# Redesigning a minibinder for a surface-adhesin protein E-like target

The target is a surface-adhesin protein E-like domain-containing protein from a Betaproteobacteria bacterium.

Target sequence: MRRLLVAILFSAAVPASAGQWSAFDKGPNYEIYINLQSIRPLGDAKVRFQTVTNYESVMRYERLWYRSMTLTRVIDCKRQQFRIESASIYSKFFAEGQYLLNPQFPYDPKIIPVNSAVERLAGLLCSQYSPSEKKKTQT

Starting binder: MKKYPKFSKEEVKEYRKKAEELQKSNDGVGWDGPLMIEDYLDQGLDSDQAFVLFAKKYIEAVEEKKEKQ

Structure prediction before any mutation:
């Protein structure tokens, strides 16, 4: 006579904004992601973007334990250079949890090294957000 | 002029294990670690080189501090 149907169905719906991180490089204790929504052409063949590095082993800076670091970078597609604008470390993956501090970083522009992760990233960003104009100089 | 050696997969695993063990046993040794890994990558090193060179510096710093304690 009675049939009690109890269905507990939980779907783990991921918020749309949580998919903004695209894996780019992986090391032995870390993985680097680019924030696809952070990519901004600045004009003059420059592109600004953010990455996050997640560290599988907890990292220590003095007395602080951190799990991720963000870098804001600018690639100069014309000069084949890049620089770091800022860096921040956080207590959880993907720059979540507590902001801890801004570690010191060399901010001077550097030549993009051949066969580097930065070169691969610059190639993608420059072709998509600052396309080459080499055909436009023909007269 | 070689700047940095290549490392085998076995060496990478050994350095990762050693660094993790020391990290568990070590309080208060600060290292500017974020700059070292990403700075190595920005110099054109691959991910294994960047990690092992960072891990070597970390292990050295931990061992040096223990000798002074």
């Amino acid at each position: 006579m009675r049939r009690l149907l109890v269905a507990i169905l939980f779907s783990a719906a991921v918020p749309a904004s949580a998919g903004q991180w695209s894996a780019f490089d992986k090391g032995p204790n870390y993985e680097i992601y680019i924030n696809l929504q952070s990519i901004r052409p600045l004009g003059d063949a420059k592109v600004r973007f953010q990455t996050v590095t997640n560290y599988e082993s907890v990292m220590r800076y003095e007395r602080l334990w951190y799990r991720s670091m963000t870098l804001t970078r600018v690639i100069d597609c014309k000069r084949q250079q890049f620089r770091i604008e800022s860096a921040s470390i956080y207590s959880k993956f993907f720059a979540e949890g507590q902001y801890l501090l801004n570690p010191q970083f060399p901010y001077d522009p550097k030549i993009i090294p051949v066969n580097s992760a930065v070169e691969r990233l610059a190639g993608l960003l420059c072709s998509q957000y600052s396309p080459s104009e080499k055909k436009k100089t023909q007269t | 002029m070689k700047k940095y050696p290549k490392f085998s997969k076995e060496e990478v695993k050994e350095y990762r294990k050693k660094a993790e063990e020391l990290q568990k046993s070590n309080d208060g040794v600060g290292w500017d670690g974020p700059l070292m890994i990403e700075d190595y990558l920005d110099q054109g090193l691959d991910s294994d080189q960047a990690f092992v060179l960072f891990a070597k510096k970390y292990i050295e710093a931990v061992e040096e501090k223990k000798e002074k304690q």

Every structure and effect on binding here is a computed best guess, not a measurement.

## Variant 1

Problem: Binder Ile37 rests against target Tyr30, and binder Ser47 hydrogen-bonds to target Asp25 and Tyr30. Is Ile37Thr + Ser47Leu a gain, a loss, or a wash?

Solution: A large predicted loss, with no reliable docking. Threonine offers less nonpolar surface and leucine lacks a hydroxyl, so either could be responsible.

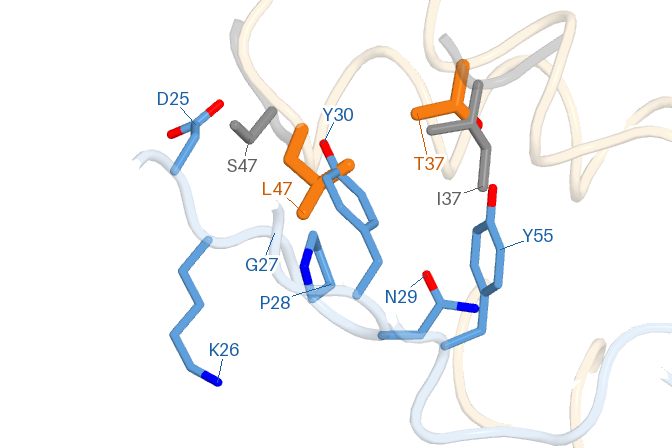
Ile37Thr + Ser47Leu overlaid on the parent pose near target Asp25 and Tyr30, with old side chains gray, new ones orange and target residues blue. Here and below, any dashes link polar atoms that lie close in one sampled model; some don't hold up in repeat predictions, and the text doesn't count them.

## Variant 2

Problem: Binder Arg16 bonds to target Pro28 and Glu56, while binder Gln23, Gly28 and Asp32 meet target Val58, Arg60 and Tyr61, respectively. Is Arg16Met + Gln23Lys + Gly28Ala + Asp32Leu likely to gain or lose affinity?

Solution: It is predicted to lose heavily, and its placement becomes uncertain. Methionine cannot keep the salt bridge to target Glu56, one of several possible causes.

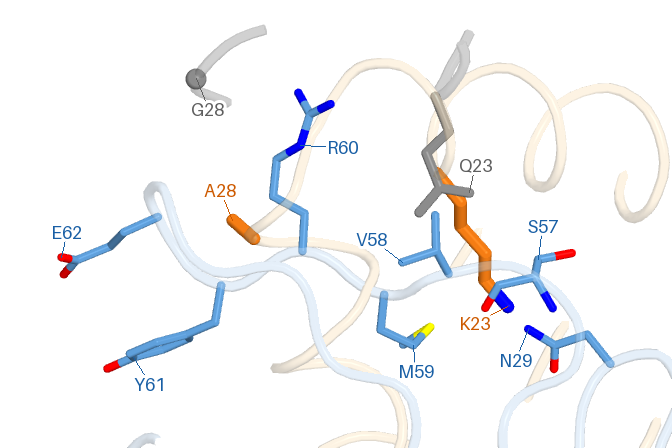
Gln23Lys + Gly28Ala overlaid on the parent pose beside target Val58 and Arg60.

## Variant 3

Problem: In the binder's loops, Asn26 grazes target Arg60, and Gly44 grazes target Pro113 and Ser116. Is binding impaired by Asn26Gln + Gly44Leu?

Solution: Yes, severely in the prediction, which finds no convincing complex. Such faint contacts do not explain this, though the loop may need glycine's backbone freedom.

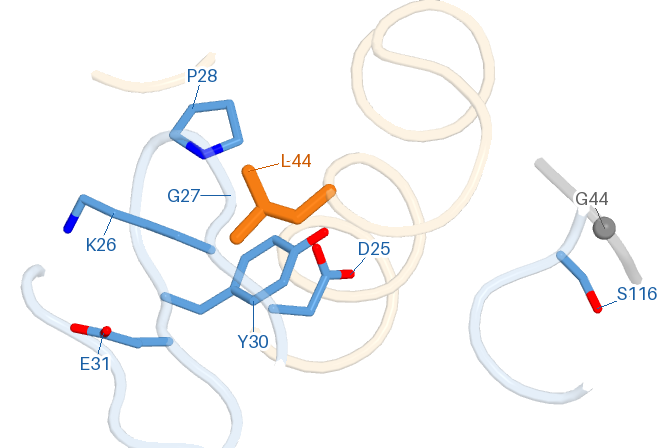
Gly44Leu overlaid on the parent pose, with target Asp25, Tyr30 and Ser116.

## Variant 4

Problem: Binder Glu38 hydrogen-bonds to target Thr53 and Tyr55, and binder Asp42 pairs with target Arg73. Binder Asp32 touches target Tyr61, and binder Gln43 skims target Pro113. Does Asp32Ser + Glu38Val + Asp42Arg + Gln43Thr compromise binding relative to the parent sequence?

Solution: Yes, modelled binding suffers greatly, and no dependable pose emerges. Valine cannot make glutamate's hydrogen bonds and arginine may repel target Arg73, but neither effect is isolated.

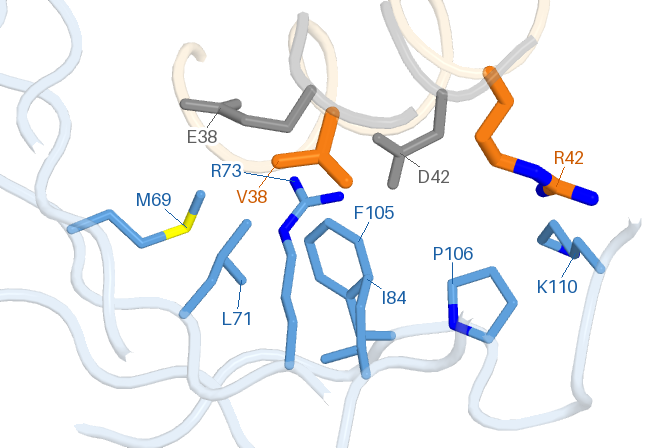
Glu38Val + Asp42Arg overlaid on the parent pose near target Met69, Leu71 and Arg73.

## Variant 5

Problem: Binder loop residue Gly33 brushes target Met59 and Tyr66. A quick check on Gly33His: gain, loss, or wash?

Solution: A predicted wash, so the parent sequence stays. Histidine only skims those residues and target Arg60, apparently adding little, while binder Ser47 loses its bond to target Asp25.

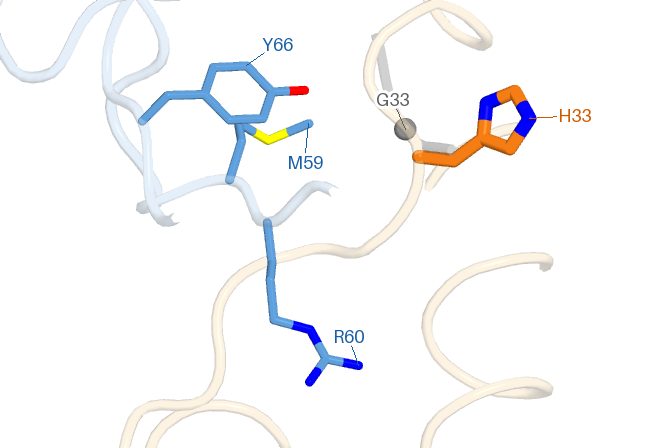
Gly33His with target Met59, Arg60 and Tyr66.

## Variant 6

Problem: Binder Gly44 lightly touches target Pro113 and Ser116, and Ala50, in binder helix 3, grazes target Tyr30. Should Gly44Tyr + Ala50Met gain or lose affinity?

Solution: Expect a steep loss, as the binder finds no clear seat. Both mutations add bulk where there may be no room, and the loop again gives up its glycine.

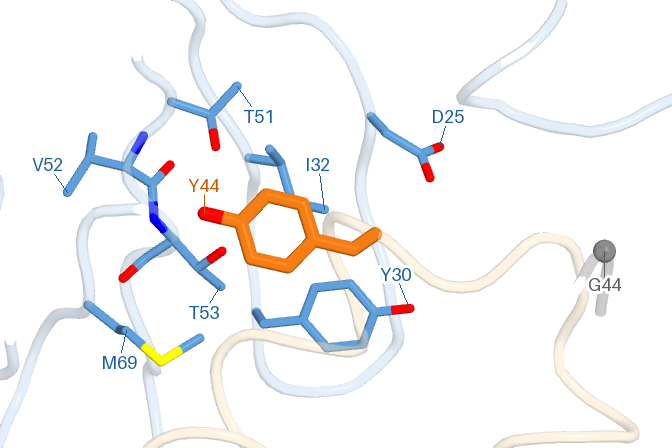
Gly44Tyr overlaid on the parent pose, with target Asp25, Tyr30 and Ile32.

## Variant 7

Problem: Binder Arg16 and Asp42 form salt bridges with target Glu56 and Arg73. Binder Val29 brushes target Arg60, and binder Ser47 bonds to target Asp25 and Tyr30. Is binding impaired by Arg16Tyr + Val29Leu + Asp42Met + Ser47His?

Solution: Yes, predicted binding is far worse, with no trustworthy pose. Removing both salt bridges along with the small serine plausibly costs too much polar pairing.

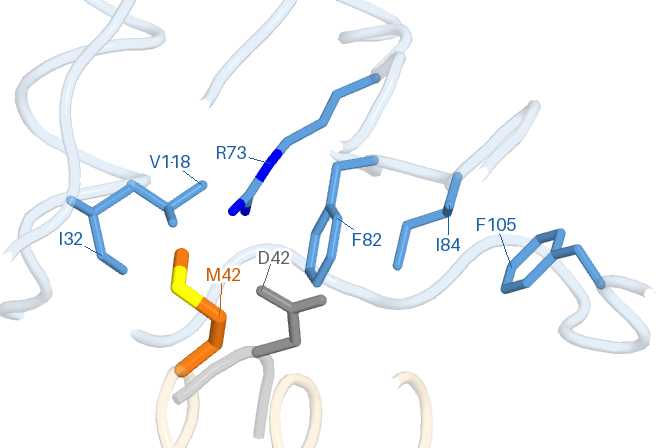
Asp42Met with target Arg73, Phe82 and Ile84.

## Variant 8

Problem: Arg16, in binder helix 1, lies against target Pro28 and Asn29, bonding to the Pro28 backbone and to target Glu56. Does Arg16Lys compromise binding?

Solution: No, it is a predicted improvement and joins the parent sequence. Lysine keeps the hydrogen bond and salt bridge with less packing. Binder Pro34 gains contact with target Phe105, and binder Leu35 with target Met69 and Leu71. Perhaps the slimmer cation lets the binder settle differently.

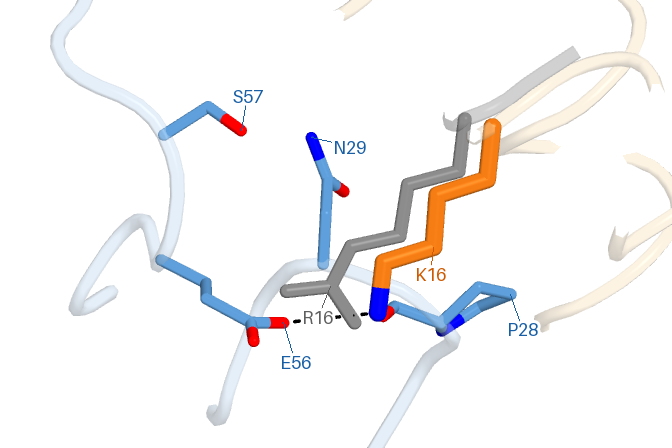
Arg16Lys with target Pro28, Asn29 and Glu56.

## Variant 9

Problem: Binder Pro34 nestles against target Tyr61, Pro103 and Phe105, and binder Glu38 bonds to target Thr53. Binder Gly28 and Asp48 skim target Arg60 and Pro28. Is Gly28Gln + Pro34Ile + Glu38Met + Asp48Val a gain, a loss, or a wash?

Solution: A large computed loss, leaving the docking unresolved. Losing proline's rigid ring or glutamate's hydrogen bond could explain it.

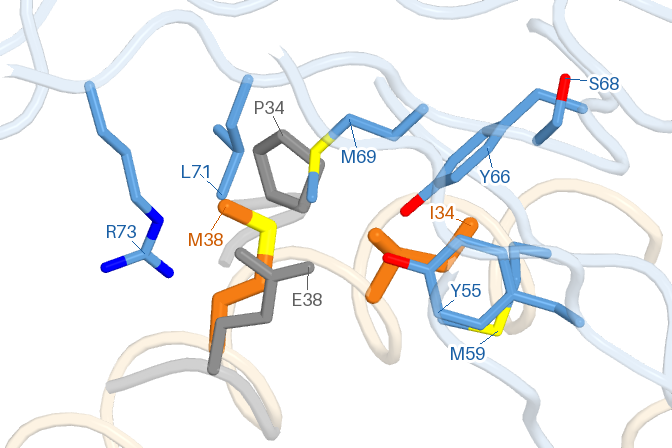
Pro34Ile + Glu38Met overlaid on the parent pose near target Tyr66, Met69 and Leu71.

## Variant 10

Problem: With Lys16 in place, binder Gly33 just reaches target Tyr61. Is Gly33His now likely to gain or lose affinity?

Solution: Likely neither; predicted affinity holds, and glycine stays. Histidine finds no lasting partner, which may be why it adds nothing, and binder Pro34 slips off target Phe105.

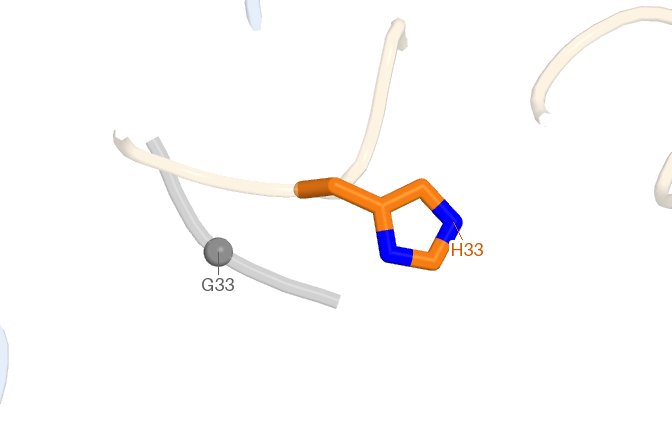
Gly33His, with the old binder overlaid on the new pose and no target residue near enough to draw.

## Variant 11

Problem: Binder loop residue Gly30 has no stable partner, while Leu41, in binder helix 2, leans on target Tyr30. Is binding impaired by Gly30Asp + Leu41Trp?

Solution: Not at all; predicted binding is enhanced, and both mutations carry forward. Trp41 contacts target Phe24, Ile32, Ala117 and Val118 and hydrogen-bonds to target Asp25. Binder Asp30 only grazes target Arg60, Glu62 and Arg63, and binder Lys16 loses its salt bridge. A broad ring with an NH donor seems suited to this greasy patch with an acidic edge, although tryptophan is not tested alone.

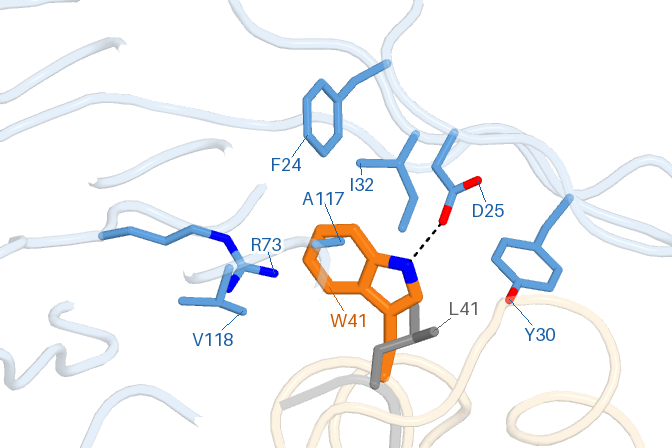
Leu41Trp with target Phe24, Asp25, Ile32, Ala117 and Val118.

## Variant 12

Problem: Binder Lys16 and Glu20 hydrogen-bond to target Pro28 and Ser57. Binder Met36 touches target Met69, Pro103 and Phe105, and binder Ile37 touches target Tyr30 and Tyr55. Does Lys16Leu + Glu20Pro + Met36Tyr + Ile37Phe compromise binding?

Solution: Yes, drastically in the model, which cannot place the binder with confidence. Proline may disrupt helix 1, leucine cannot donate lysine's hydrogen bond, and the aromatic rings may crowd the interface.

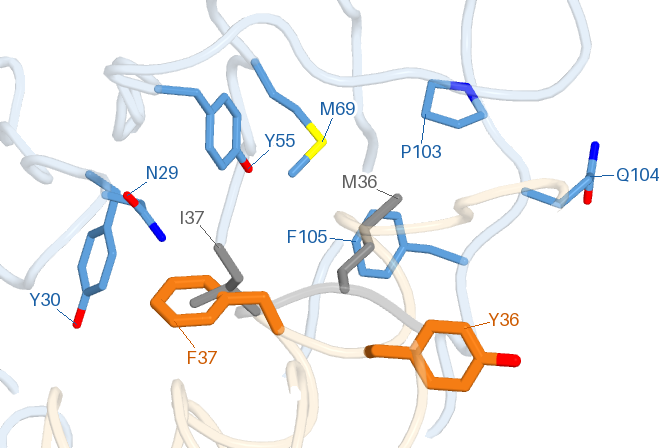
Met36Tyr + Ile37Phe with target Tyr30, Tyr55, Met69 and Phe105.

## Variant 13

Problem: In binder helix 1, Val12 sits against target Pro28, and Gln23 bonds to the backbone of target Val58. What about Val12Tyr + Gln23Ile: gain, loss, or wash?

Solution: A large predicted loss. Ile23 reaches target Met59, but Tyr12 has no steady partner, and binder Glu20 lets go of target Ser57. The new nonpolar contact apparently cannot offset a loosened helix 1.

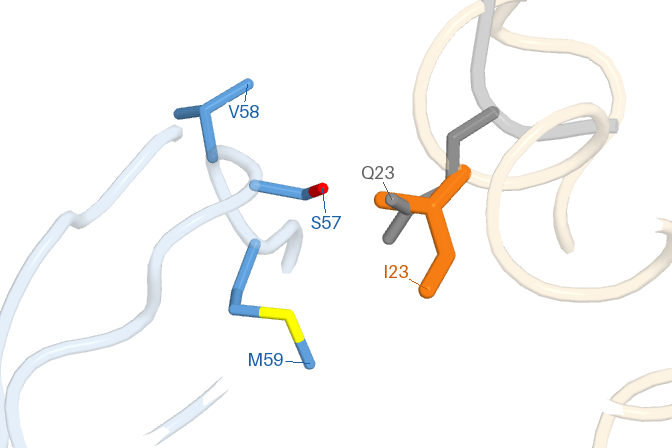
Gln23Ile with target Ser57, Val58 and Met59.

## Variant 14

Problem: Binder loop residues Asp32 and Gly33 both graze target Tyr61, and respectively target Glu62 and Gln104. Would Asp32Pro + Gly33His gain or lose affinity?

Solution: It is expected to gain, and becomes the parent sequence. Pro32 makes little contact, but His33 now lies against target Tyr61, Pro103 and Phe105 and bonds to the backbone of target Gln104. Binder Lys16 regains its salt bridge, though binder Glu20 leaves target Ser57 and sits near the like-charged target Glu56.

Histidine alone makes no difference in variants 5 and 10. Proline may shape the loop to present it, or the mutations from variant 11 may contribute.

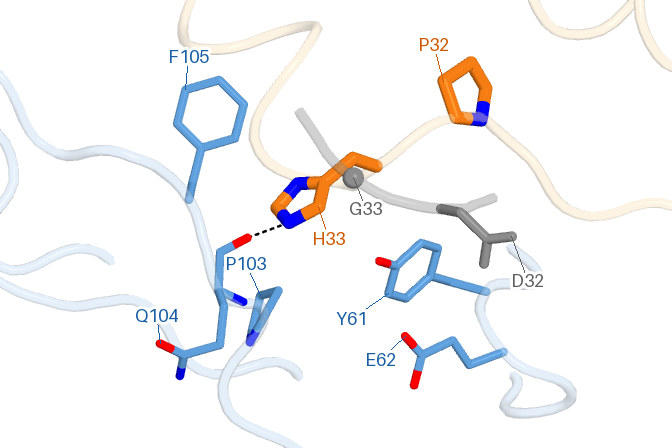
Asp32Pro + Gly33His with target Tyr61, Pro103, Gln104 and Phe105.

## Variant 15

Problem: Binder Val29 and Gln43 make glancing contact with target Arg60 and Pro113. Is binding impaired by Val29Asn + Gln43Asn?

Solution: No, predicted binding is preserved, and the parent sequence stands. Both contacts stay faint, with Asn43 also brushing target Lys110, so these side chains probably contribute little.

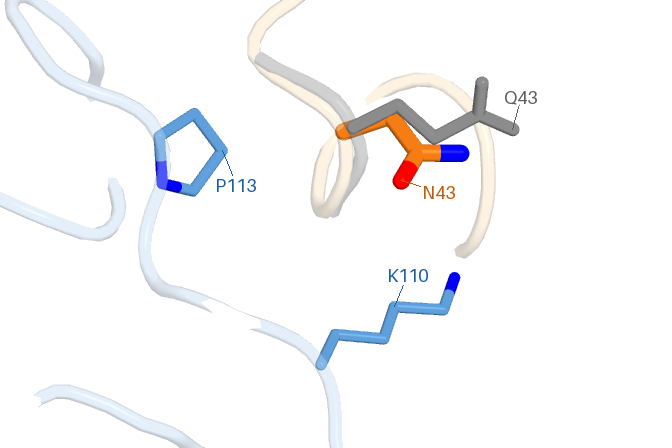
Gln43Asn with target Lys110 and Pro113.

## Variant 16

Problem: Binder Pro34 tucks among target Tyr61, Tyr66, Met69, Ile89 and Pro103. Does Pro34Gly compromise binding relative to the parent sequence?

Solution: Yes, modelled binding weakens. Glycine merely skims target Gln104, and binder His33 loses target Pro103. New contacts from binder Trp31 and Met36 do not compensate. Proline probably both fills this hydrophobic hollow and stiffens the loop.

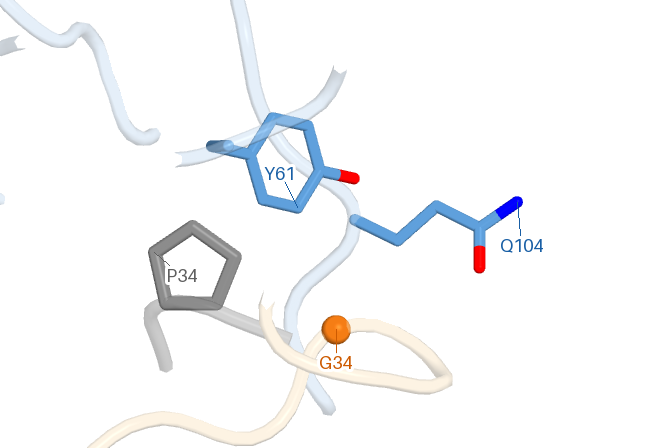
Pro34Gly near target Tyr61 and Gln104, with the old binder overlaid on the new pose.

## Variant 17

Problem: Asp48, in binder helix 3, rests on target Pro28. A quick check on Asp48Asn: gain, loss, or wash?

Solution: A computed wash, so aspartate stays. Asparagine touches target Pro28 more lightly, and binder Ser47 gains a hydrogen bond to target Tyr30. The charge at binder position 48 seems dispensable.

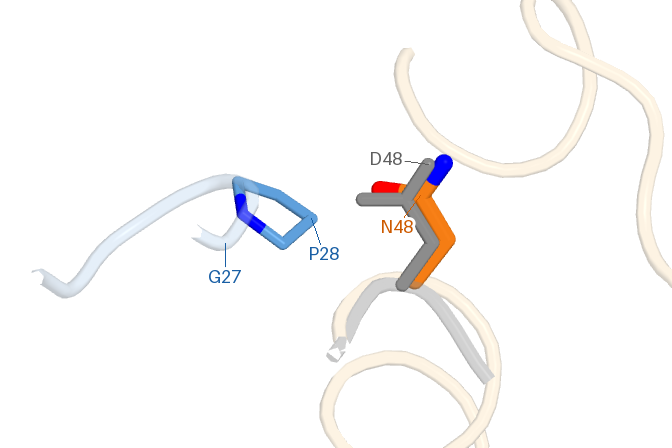
Asp48Asn with target Gly27 and Pro28.

## Variant 18

Problem: Binder Ser47 hydrogen-bonds to target Asp25 and Tyr30, and binder Ala50 grazes that tyrosine. Is Ser47Asp + Ala50Phe likely to gain or lose affinity?

Solution: A sharp loss is predicted, without a credible bound arrangement. Aspartate may repel target Asp25, and phenylalanine may not fit in alanine's space.

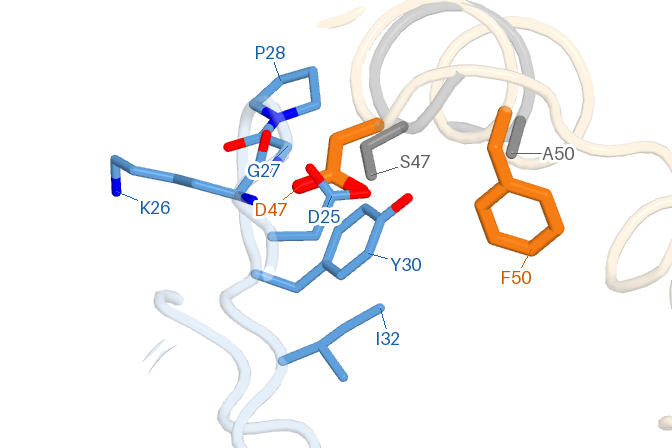
Ser47Asp + Ala50Phe overlaid on the parent pose near target Asp25 and Tyr30.

## Variant 19

Problem: Binder Gln23 bonds to the backbone of target Val58. Binder Trp31 lies on target Met59 and pairs backbones with target Arg60, while binder Phe54 grazes that methionine. Binder Asp39 touches target Phe105 and forms a salt bridge with target Lys110. Is binding impaired by Gln23Met + Trp31Asn + Asp39Glu + Phe54Trp?

Solution: Not at all; predicted binding improves, and all four are kept. Asn31 retains the old contacts and adds a hydrogen bond to the backbone of target Arg60, while Trp54 presses on target Met59. Met23 makes only light contact, and Glu39 trades its partners for target Pro106. A closer fit along this target strand may explain the gain, but no single mutation can take the credit.

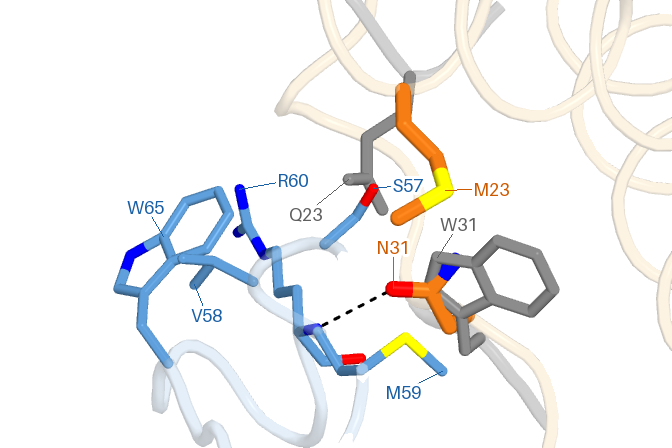
Gln23Met + Trp31Asn with target Val58, Met59 and Arg60.

## What the target wants

Variant 19 is the best design overall, with far better predicted binding than the start. It carries Arg16Lys + Gln23Met + Gly30Asp + Trp31Asn + Asp32Pro + Gly33His + Asp39Glu + Leu41Trp + Phe54Trp.

Final binder: MKKYPKFSKEEVKEYKKKAEELMKSNDGVDNPHPLMIEEYWDQGLDSDQAFVLWAKKYIEAVEEKKEKQ

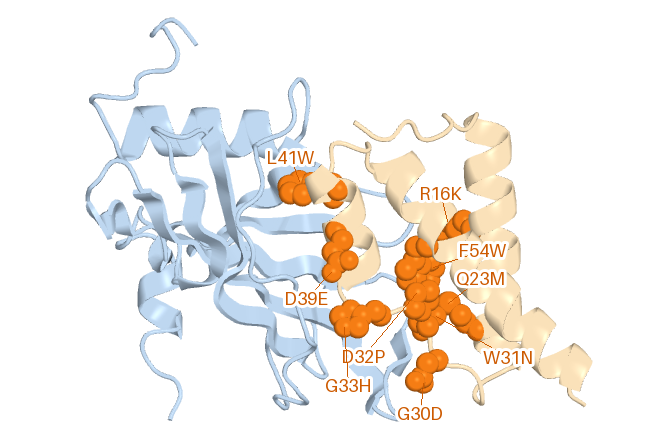
The whole final complex, with the target pale blue, the binder pale orange and side chains that differ from the start as orange spheres.

The predictions favor a hydrophobic center. Binder Pro34 sits among target Tyr61, Tyr66, Ile89 and Pro103, binder Leu35 covers target Met69 and Leu71, and binder Trp41 supplies a large ring for the patch around target Phe24 and Ile32. Modest nonpolar side chains at binder positions 12 and 37 meet target Pro28 and Tyr30, and aromatics at 51 and 54 meet target Pro28 and Met59.

They also favor matched polar partners: binder Lys16 for target Glu56, binder Glu38 for target Thr53, binder Asp42 for target Arg73, and a small serine at binder position 47 beside target Tyr30. In the binder loop, Asp30 pairs with target Arg60, while Asn31 and His33, flanking Pro32, bond to the target backbone. Of all these preferences, only Lys16 and Pro34 are supported by single mutations.

The predictions disfavor variants that put bulk at binder positions 44, 47 or 50, remove the acids at 38 and 42, strip the positive charge from 16, or place proline in helix 1. Those mutations all come in combinations, so each is a suspected hazard rather than an isolated cause.